# Substitutions in a minibinder against a peptidoglycan recognition protein

The target is a peptidoglycan recognition protein family protein from Flavobacteriaceae, or possibly one domain of it.

Target sequence: MKIRAKNIKYIVIHCTAGHKSAEKVQSYFLRPKYEGGRGWNTGGYHIIIEKDGSIKQMYPFEQITNGVRGFNSECIHISYVGGVDEKNVNIAKDTRTISQNKAIQKSIIDAITWLKQNGKDITEDLMILGHRDFSADQNRNNIIEPYERIKECPSFDAKADFNGVYGATGSIQTLPSNR

Starting binder sequence: SFIEELKEFNKVLRVIEFGLDPEIEKEYEKFRKQAIEYLEKNKSSKKDYEEVKKLLKQLKKIKKDSGGKDDDDQ

Co-folded model of the target and the binder:
């Protein structure tokens, strides 16, 4: 637990890119590929926030989940149901309700509380980012300006809203890179 | 046109958070192979060649960023 917590660099905000409940999202992660799922042993998110703002803890923070390939051992993943248009899931949209946004804030505080309790100095090397702030571009083009975004998730600027708050003081100019 | 279809598919990939379901995986491989063939056939068409090359690079990058288990890059 202390080793896991000290390895965390990112609290990552996601959307589910759909309108299904946390239970159905979790079922998709675990469902075998031949049944139309991902076939994973562990889902993608520690927390899924329902449309009504209900917080569903899917996994303890100690457990690695599969939210961002290449970075998962350094991440806590928080997701809200939505992030796409209600009538067309192929269109990114900031669908956060007031209740969901409060639940995202609460979930960030819970993650930070767990990190502190387990020996992480959150004033050092901890960022709060959106999924879209991660990049696979190996030529150092991983600093994502709005016009350069590769992913739309979480369909709002979580870095602008949350990074550098709640006692986290990690560098906002240092983004993850993927080789 | 192929270029417009590839642009539209990249837009869909940017929105998908869970990674790819089986149908999207199938479409991804189709577009990836077609983009490679396009580049082989159209080397003399400088603007279209560079556009497809850019879109193919983006397609691969979006795929890597869709989430998933570490060390499952295949």

All structures and binding effects described here are computed predictions, not measurements.

## Step 1: K69T

Lys69, in a loop near the binder's C-terminus, packs against the target's Trp40 and Asn66. With threonine there, the design is a poorer predicted binder, so the starting sequence remains the incumbent. The variant cannot be placed reliably on the target. Lysine's long methylene chain can lie along an aromatic ring, and a short, branched threonine probably lacks the reach.

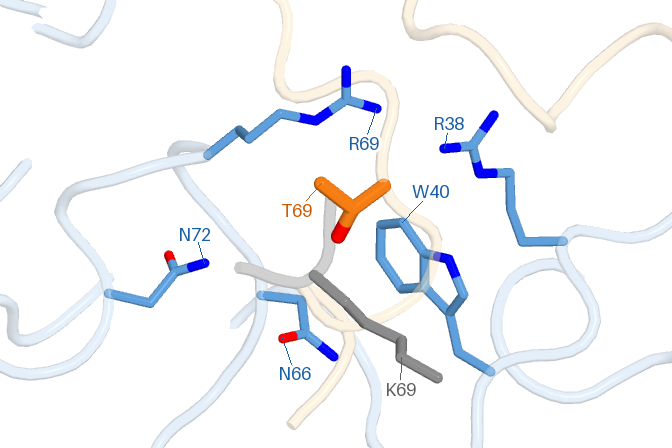
K69T overlaid on the incumbent's pose near target Trp40 and Asn66, with the old side chain in gray, the new one in orange and target residues in blue. Each close-up shows one of several predicted models, with close polar atoms joined by dashes; the text follows the consensus of the predictions, so the two can differ.

## Step 2: G19M

Gly19, in the loop after the binder's first helix, only grazes the target's Arg38. The methionine variant is a poorer predicted binder and is dropped. Its binding mode is uncertain. So faint a contact explains little, but the loop may need glycine's backbone freedom or have no room for a side chain.

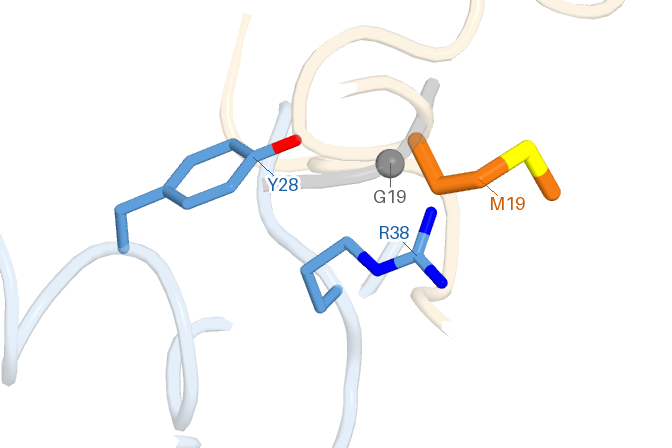
G19M overlaid on the incumbent's pose, with target Tyr28 and Arg38.

## Step 3: V12I

Val12, on the binder's first helix, rests against the target's Asn90. Adding one methylene group gives a poorer predicted binder, and valine stays. No dependable complex emerges. Sensitivity to such a conservative substitution suggests a close fit against Asn90.

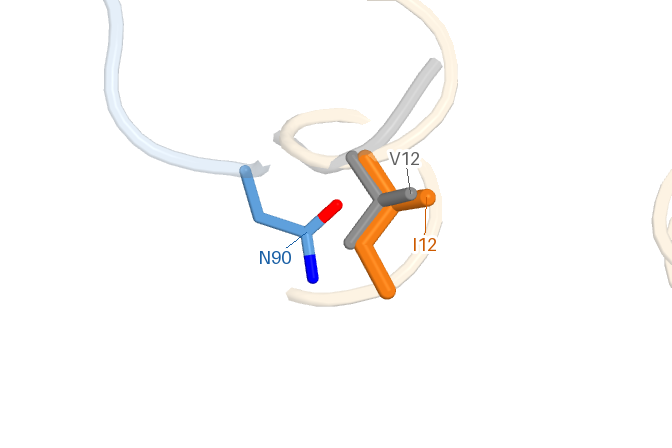
V12I overlaid on the incumbent's pose beside target Asn90.

## Step 4: F18N + I24F

The binder's loop residue Phe18 packs against the target's Phe29 and Tyr45, and its backbone hydrogen-bonds to Arg38. Ile24, in the binder's second helix, has no consistent target contact. The pair makes a poorer predicted binder and is discarded. The variant's position on the target is unresolved. A polar amide may suit the aromatic patch badly, or the ring at position 24 may disturb the binder's fold; the effects cannot be separated.

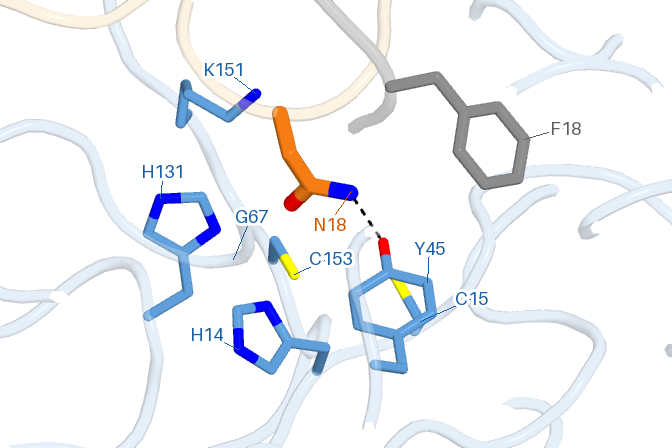
F18N, with target residues including His14, Tyr45 and His131.

## Step 5: S66R

Ser66, just past the binder's third helix, lightly brushes the target's His131 and Lys151. The arginine variant is a poorer predicted binder, leaving the incumbent in place. It settles into no trustworthy pose. A bulky cation could both crowd this spot and repel Lys151.

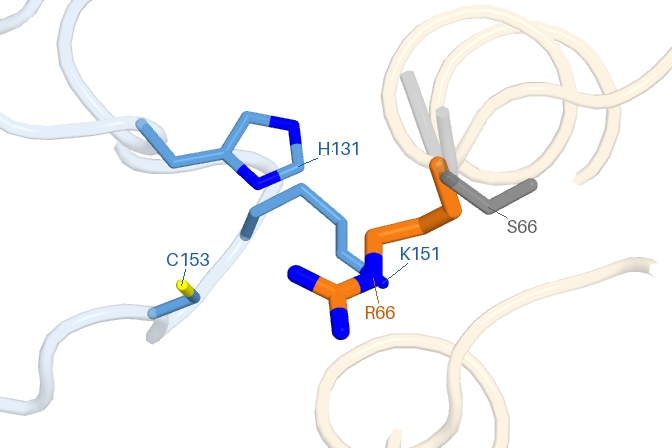
S66R overlaid on the incumbent's pose near target His131, Lys151 and Cys153.

## Step 6: I62V

Ile62, on the binder's third helix, packs against the target's Ile150. The valine variant is about as good a predicted binder as the incumbent, and isoleucine is retained. Val62 still reaches Ile150, so the extra carbon appears to add little to this hydrophobic contact.

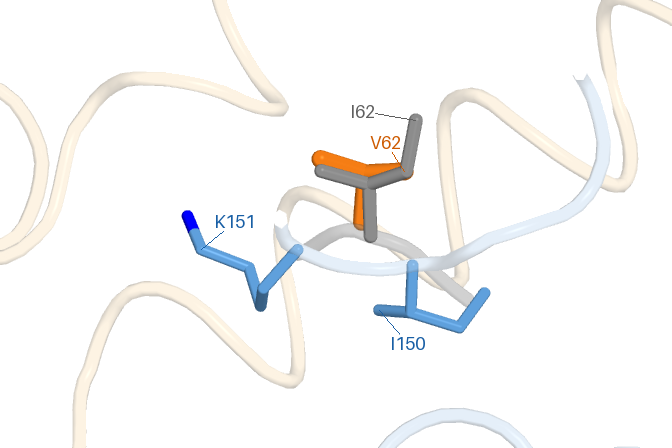
I62V beside target Ile150 and Lys151.

## Step 7: V12F

This substitution puts an aromatic ring where the binder's Val12 meets the target's Asn90. The result is a poorer predicted binder, which is set aside. No reliable docking is found. Isoleucine and phenylalanine are both larger than valine, so limited space is a reasonable inference for both outcomes.

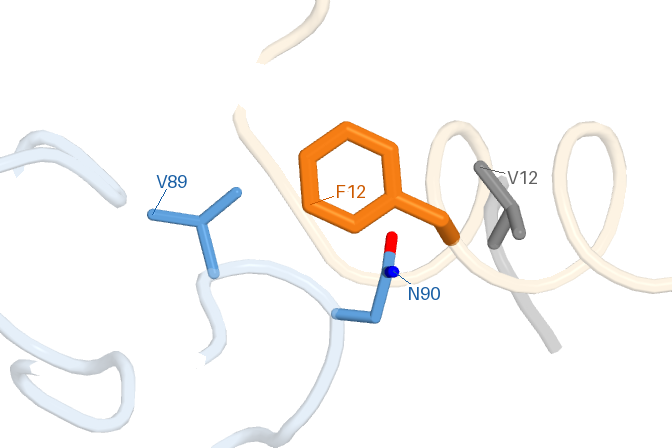
V12F beside target Val89 and Asn90.

## Step 8: E17R

The binder's loop residue Glu17 hydrogen-bonds to the target's His14, Tyr45 and His131 and packs against Thr16 and Cys153. Reversing its charge yields a poorer predicted binder, so glutamate stays. The arginine variant has no well-defined placement. A carboxylate can accept hydrogen bonds from these histidines and the tyrosine, whereas the larger guanidinium is a donor and probably cannot take over that role.

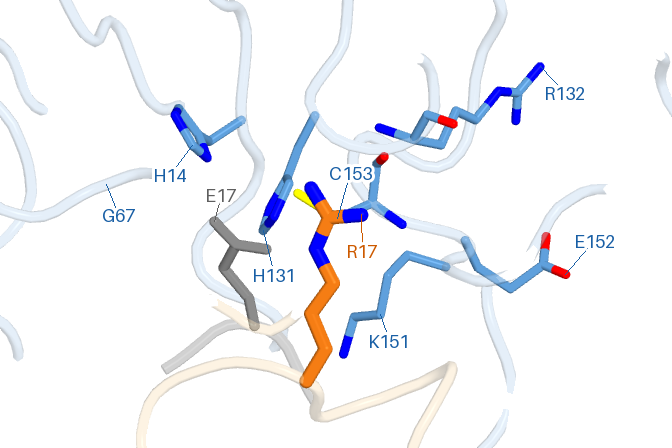
E17R overlaid on the incumbent's pose, with target His14, His131, Lys151 and Cys153.

## Step 9: I16H

Ile16, in the same binder loop, engages the target through a backbone hydrogen bond to Lys151. With histidine, the design is a better predicted binder and becomes the incumbent. His16 keeps the backbone bond and also hydrogen-bonds to the target's Asn90. The gain likely comes from offering that amide a polar partner, which isoleucine's side chain cannot be.

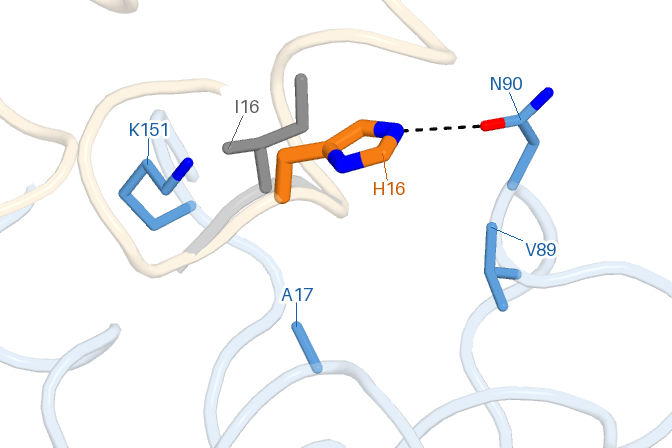
I16H with target Ala17, Val89, Asn90 and Lys151.

## Step 10: P22L

Pro22, early in the binder's second helix, makes only glancing contact with the target's Gly36. Leucine leaves the design neither a better nor a poorer predicted binder, and is not carried forward. Leu22 packs against Gly36. Elsewhere, the backbones of binder Phe18 and Gly19 gain hydrogen bonds to the target's Tyr28, and binder Gly68 pairs with the backbone of target Arg69. Why these additions bring no clear benefit is not evident from the contacts.

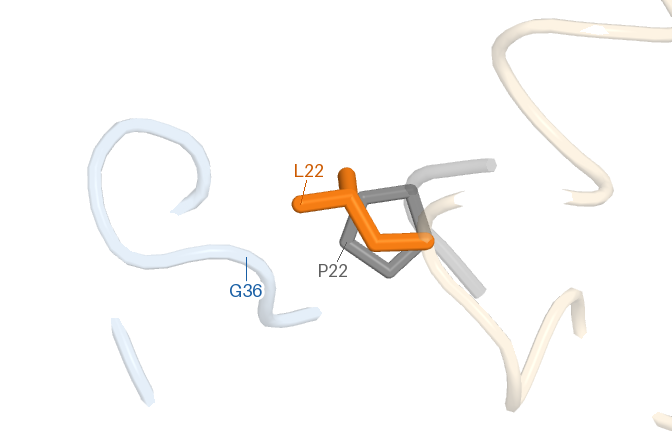
P22L beside target Gly36.

## Step 11: D65N + G67D

Asp65, at the end of the binder's third helix, packs against the target's Ile150 and makes a backbone hydrogen bond to His131. The binder's loop residue Gly67 just skims the target's Asn66, Gly67 and His131. Together the substitutions give a better predicted binder, and both enter the incumbent.

Asn65 keeps the Ile150 packing but loses the His131 bond, while Asp67 forms a salt bridge with the target's Arg38. The binder's Gly68 switches its backbone pairing from target Asn66 to Arg69, and binder Asp71 gains a salt bridge with that arginine. Better charge matching along the tail is a plausible reason, though neither substitution is tested alone.

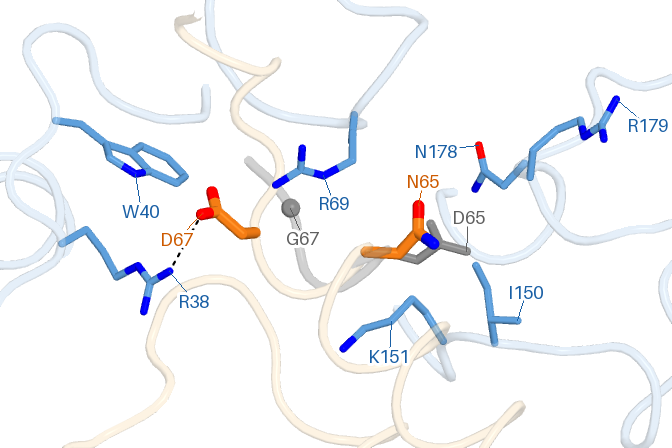
D65N + G67D with target residues including Arg38, Trp40, Arg69 and Ile150.

## Step 12: L20P

Leu20, in the loop leading to the binder's second helix, scarcely meets the target's Tyr28. The proline variant is an essentially equivalent predicted binder, so the incumbent stands. Pro20 has a similarly faint contact, now with the target's Ala17. This position seems peripheral and able to accept a more rigid backbone.

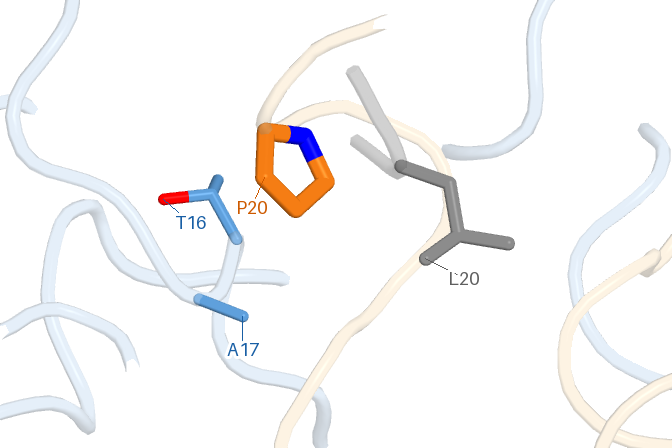
L20P near target Thr16 and Ala17, with the earlier binder overlaid on the variant's pose.

## Step 13: F18M + D70L

In the incumbent, Phe18 packs against the target's Phe29, Trp40, Tyr45 and Gly67. Asp70, in the binder's tail, hydrogen-bonds to the target's Asn72 and the backbone of Gly70. This combination is a far poorer predicted binder and is rejected. No credible complex is obtained. Leucine cannot make aspartate's side-chain hydrogen bonds, and methionine may fit the aromatic patch badly, so either could be responsible.

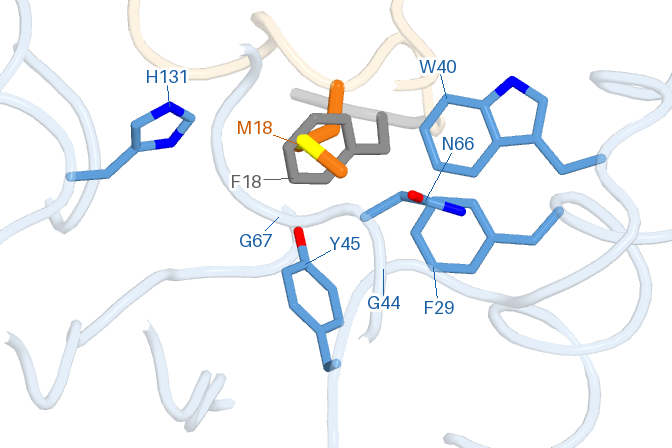
F18M with target residues including Phe29, Trp40 and Tyr45.

## Step 14: F18G

Here the binder's Phe18 loses its whole side chain, which lies against the target's Phe29, Trp40, Tyr45 and Gly67. The glycine variant is a better predicted binder and takes over as the incumbent.

Gly18 only brushes the target's Tyr28, Phe29 and Arg38, but its neighbours adjust. Binder Glu17 picks up a hydrogen bond to Tyr45 and a salt bridge with Lys151, and binder Arg14 forms a salt bridge with the target's Glu152. The backbone bond from binder Leu13 to Lys151 is lost. Removing the side chain may let the loop seat Glu17 more favorably, which would also mean that lost ring packing need not explain steps 4 and 13.

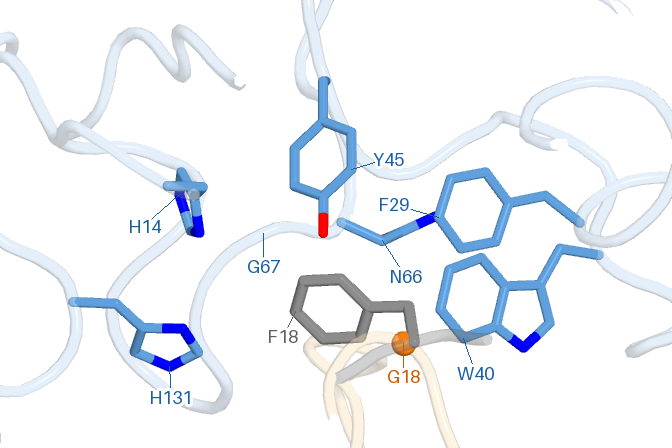
F18G with target residues including Phe29, Trp40, Tyr45 and His131.

## Step 15: E17D + K61F

Binder Glu17 now hydrogen-bonds to the target's His14, Tyr45 and His131, forms a salt bridge with Lys151, and packs against Thr16 and Cys153. Lys61, on the binder's third helix, lies against the target's Ile150. A far poorer predicted binder results, and neither substitution is kept.

Asp17 retains all of these partners except Thr16, and Phe61 still packs against Ile150, so the contacts hardly explain a drop this large. The shorter acid might strain the loop to reach the same site, but a cost from Phe61 cannot be excluded.

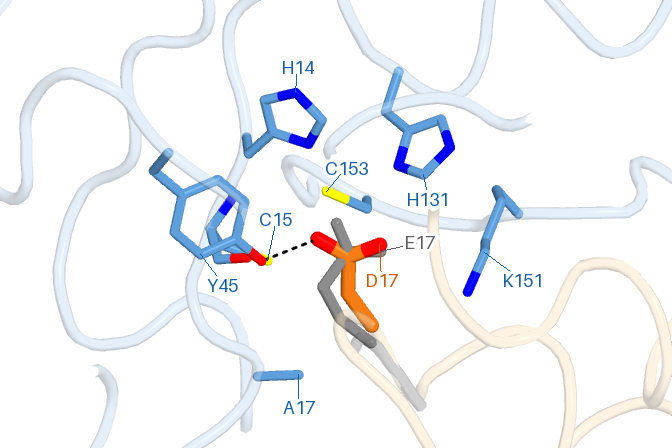
E17D with target residues including His14, Tyr45, His131 and Lys151.

## Step 16: G18N + K69G

The binder's Gly18 sits lightly by the target's Tyr28, Phe29 and Arg38, while its Lys69 packs against Trp40 and Asn66. The double variant is a far poorer predicted binder, and the incumbent is unchanged.

Asn18 packs against the target's Phe29 and Gly67 and hydrogen-bonds to Tyr45 and the Gly67 backbone. Gly69, however, makes only marginal contacts. Binder Asp67 loses its packing on Trp40, Asp71 loses its salt bridge with target Arg69, and binder Lys64 is no longer close to that like-charged arginine. A loosened tail would agree with step 1, although Asn18 also appears in the poorer variant of step 4 and may share the cost.

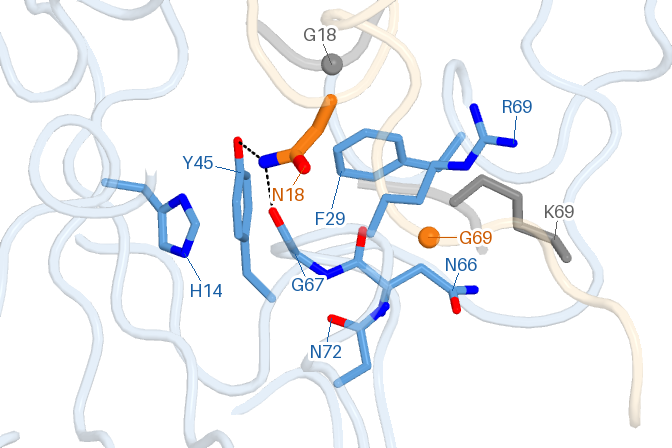
G18N + K69G with target residues including Phe29, Tyr45, Asn66 and Arg69.

## Step 17: K60N + K61Y

Both lysines lie on the binder's third helix, where Lys60 has no persistent target contact and Lys61 packs against Ile150. The substituted design is a better predicted binder and becomes the incumbent.

Asn60 likewise makes no steady contact. Tyr61 keeps the Ile150 packing and adds a hydrogen bond to the target's Asn178, while binder Arg14 loses its salt bridge with Glu152. Tyrosine offers both a nonpolar ring and a hydroxyl, which may suit this site, but the gain belongs to the pair and could also reflect the removal of positive charge.

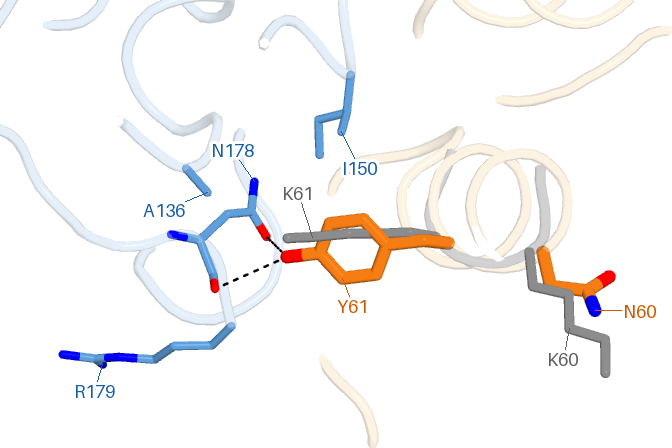
K60N + K61Y with target Ala136, Ile150, Asn178 and Arg179.

## The resulting design

The best design carries I16H + F18G + K60N + K61Y + D65N + G67D. It is a far better predicted binder than the starting sequence, and its interface is modelled with confidence.

Final binder sequence: SFIEELKEFNKVLRVHEGGLDPEIEKEYEKFRKQAIEYLEKNKSSKKDYEEVKKLLKQLNYIKKNSDGKDDDDQ

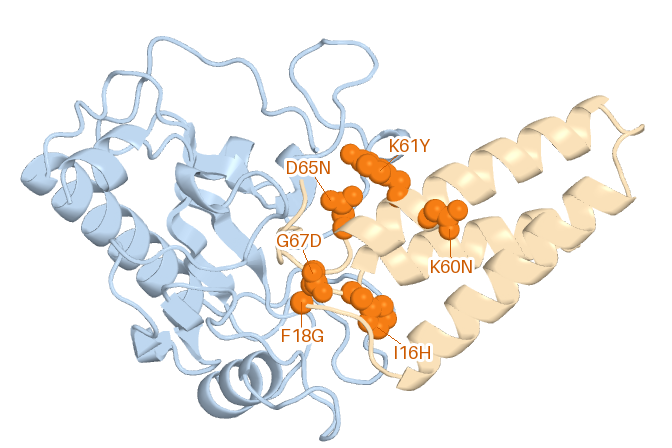
The final complex, with the target in pale blue, the binder in pale orange and side chains that differ from the start as orange spheres.

## What the predictions favor against this target

The predictions favor a glutamate at binder position 17, reaching the target's His14, Tyr45, His131 and Lys151. Arginine fares worse there, as does aspartate in the one pairing tried. On either side, they favor a histidine at 16 that can hydrogen-bond to target Asn90 and a glycine at 18, even over a well-packed phenylalanine. Binder position 19 is better as glycine than methionine, and position 12 as valine than either larger residue tried.

The target's Ile150 gathers the binder's Arg14, Tyr61, Ile62 and Asn65. Either isoleucine or valine serves at 62, and tyrosine at 61, introduced with Asn60, also reaches target Asn178.

In the binder's tail, the favored pattern places acids at 67 and 71 opposite the target's Arg38 and Arg69, a hydrogen-bonding aspartate at 70 by Gly70 and Asn72, and a long lysine at 69 against Trp40. The predictions argue against shortening Lys69 or placing arginine at 66 and, less directly, against leucine at 70. The substitutions tried at binder positions 20 and 22 make little difference.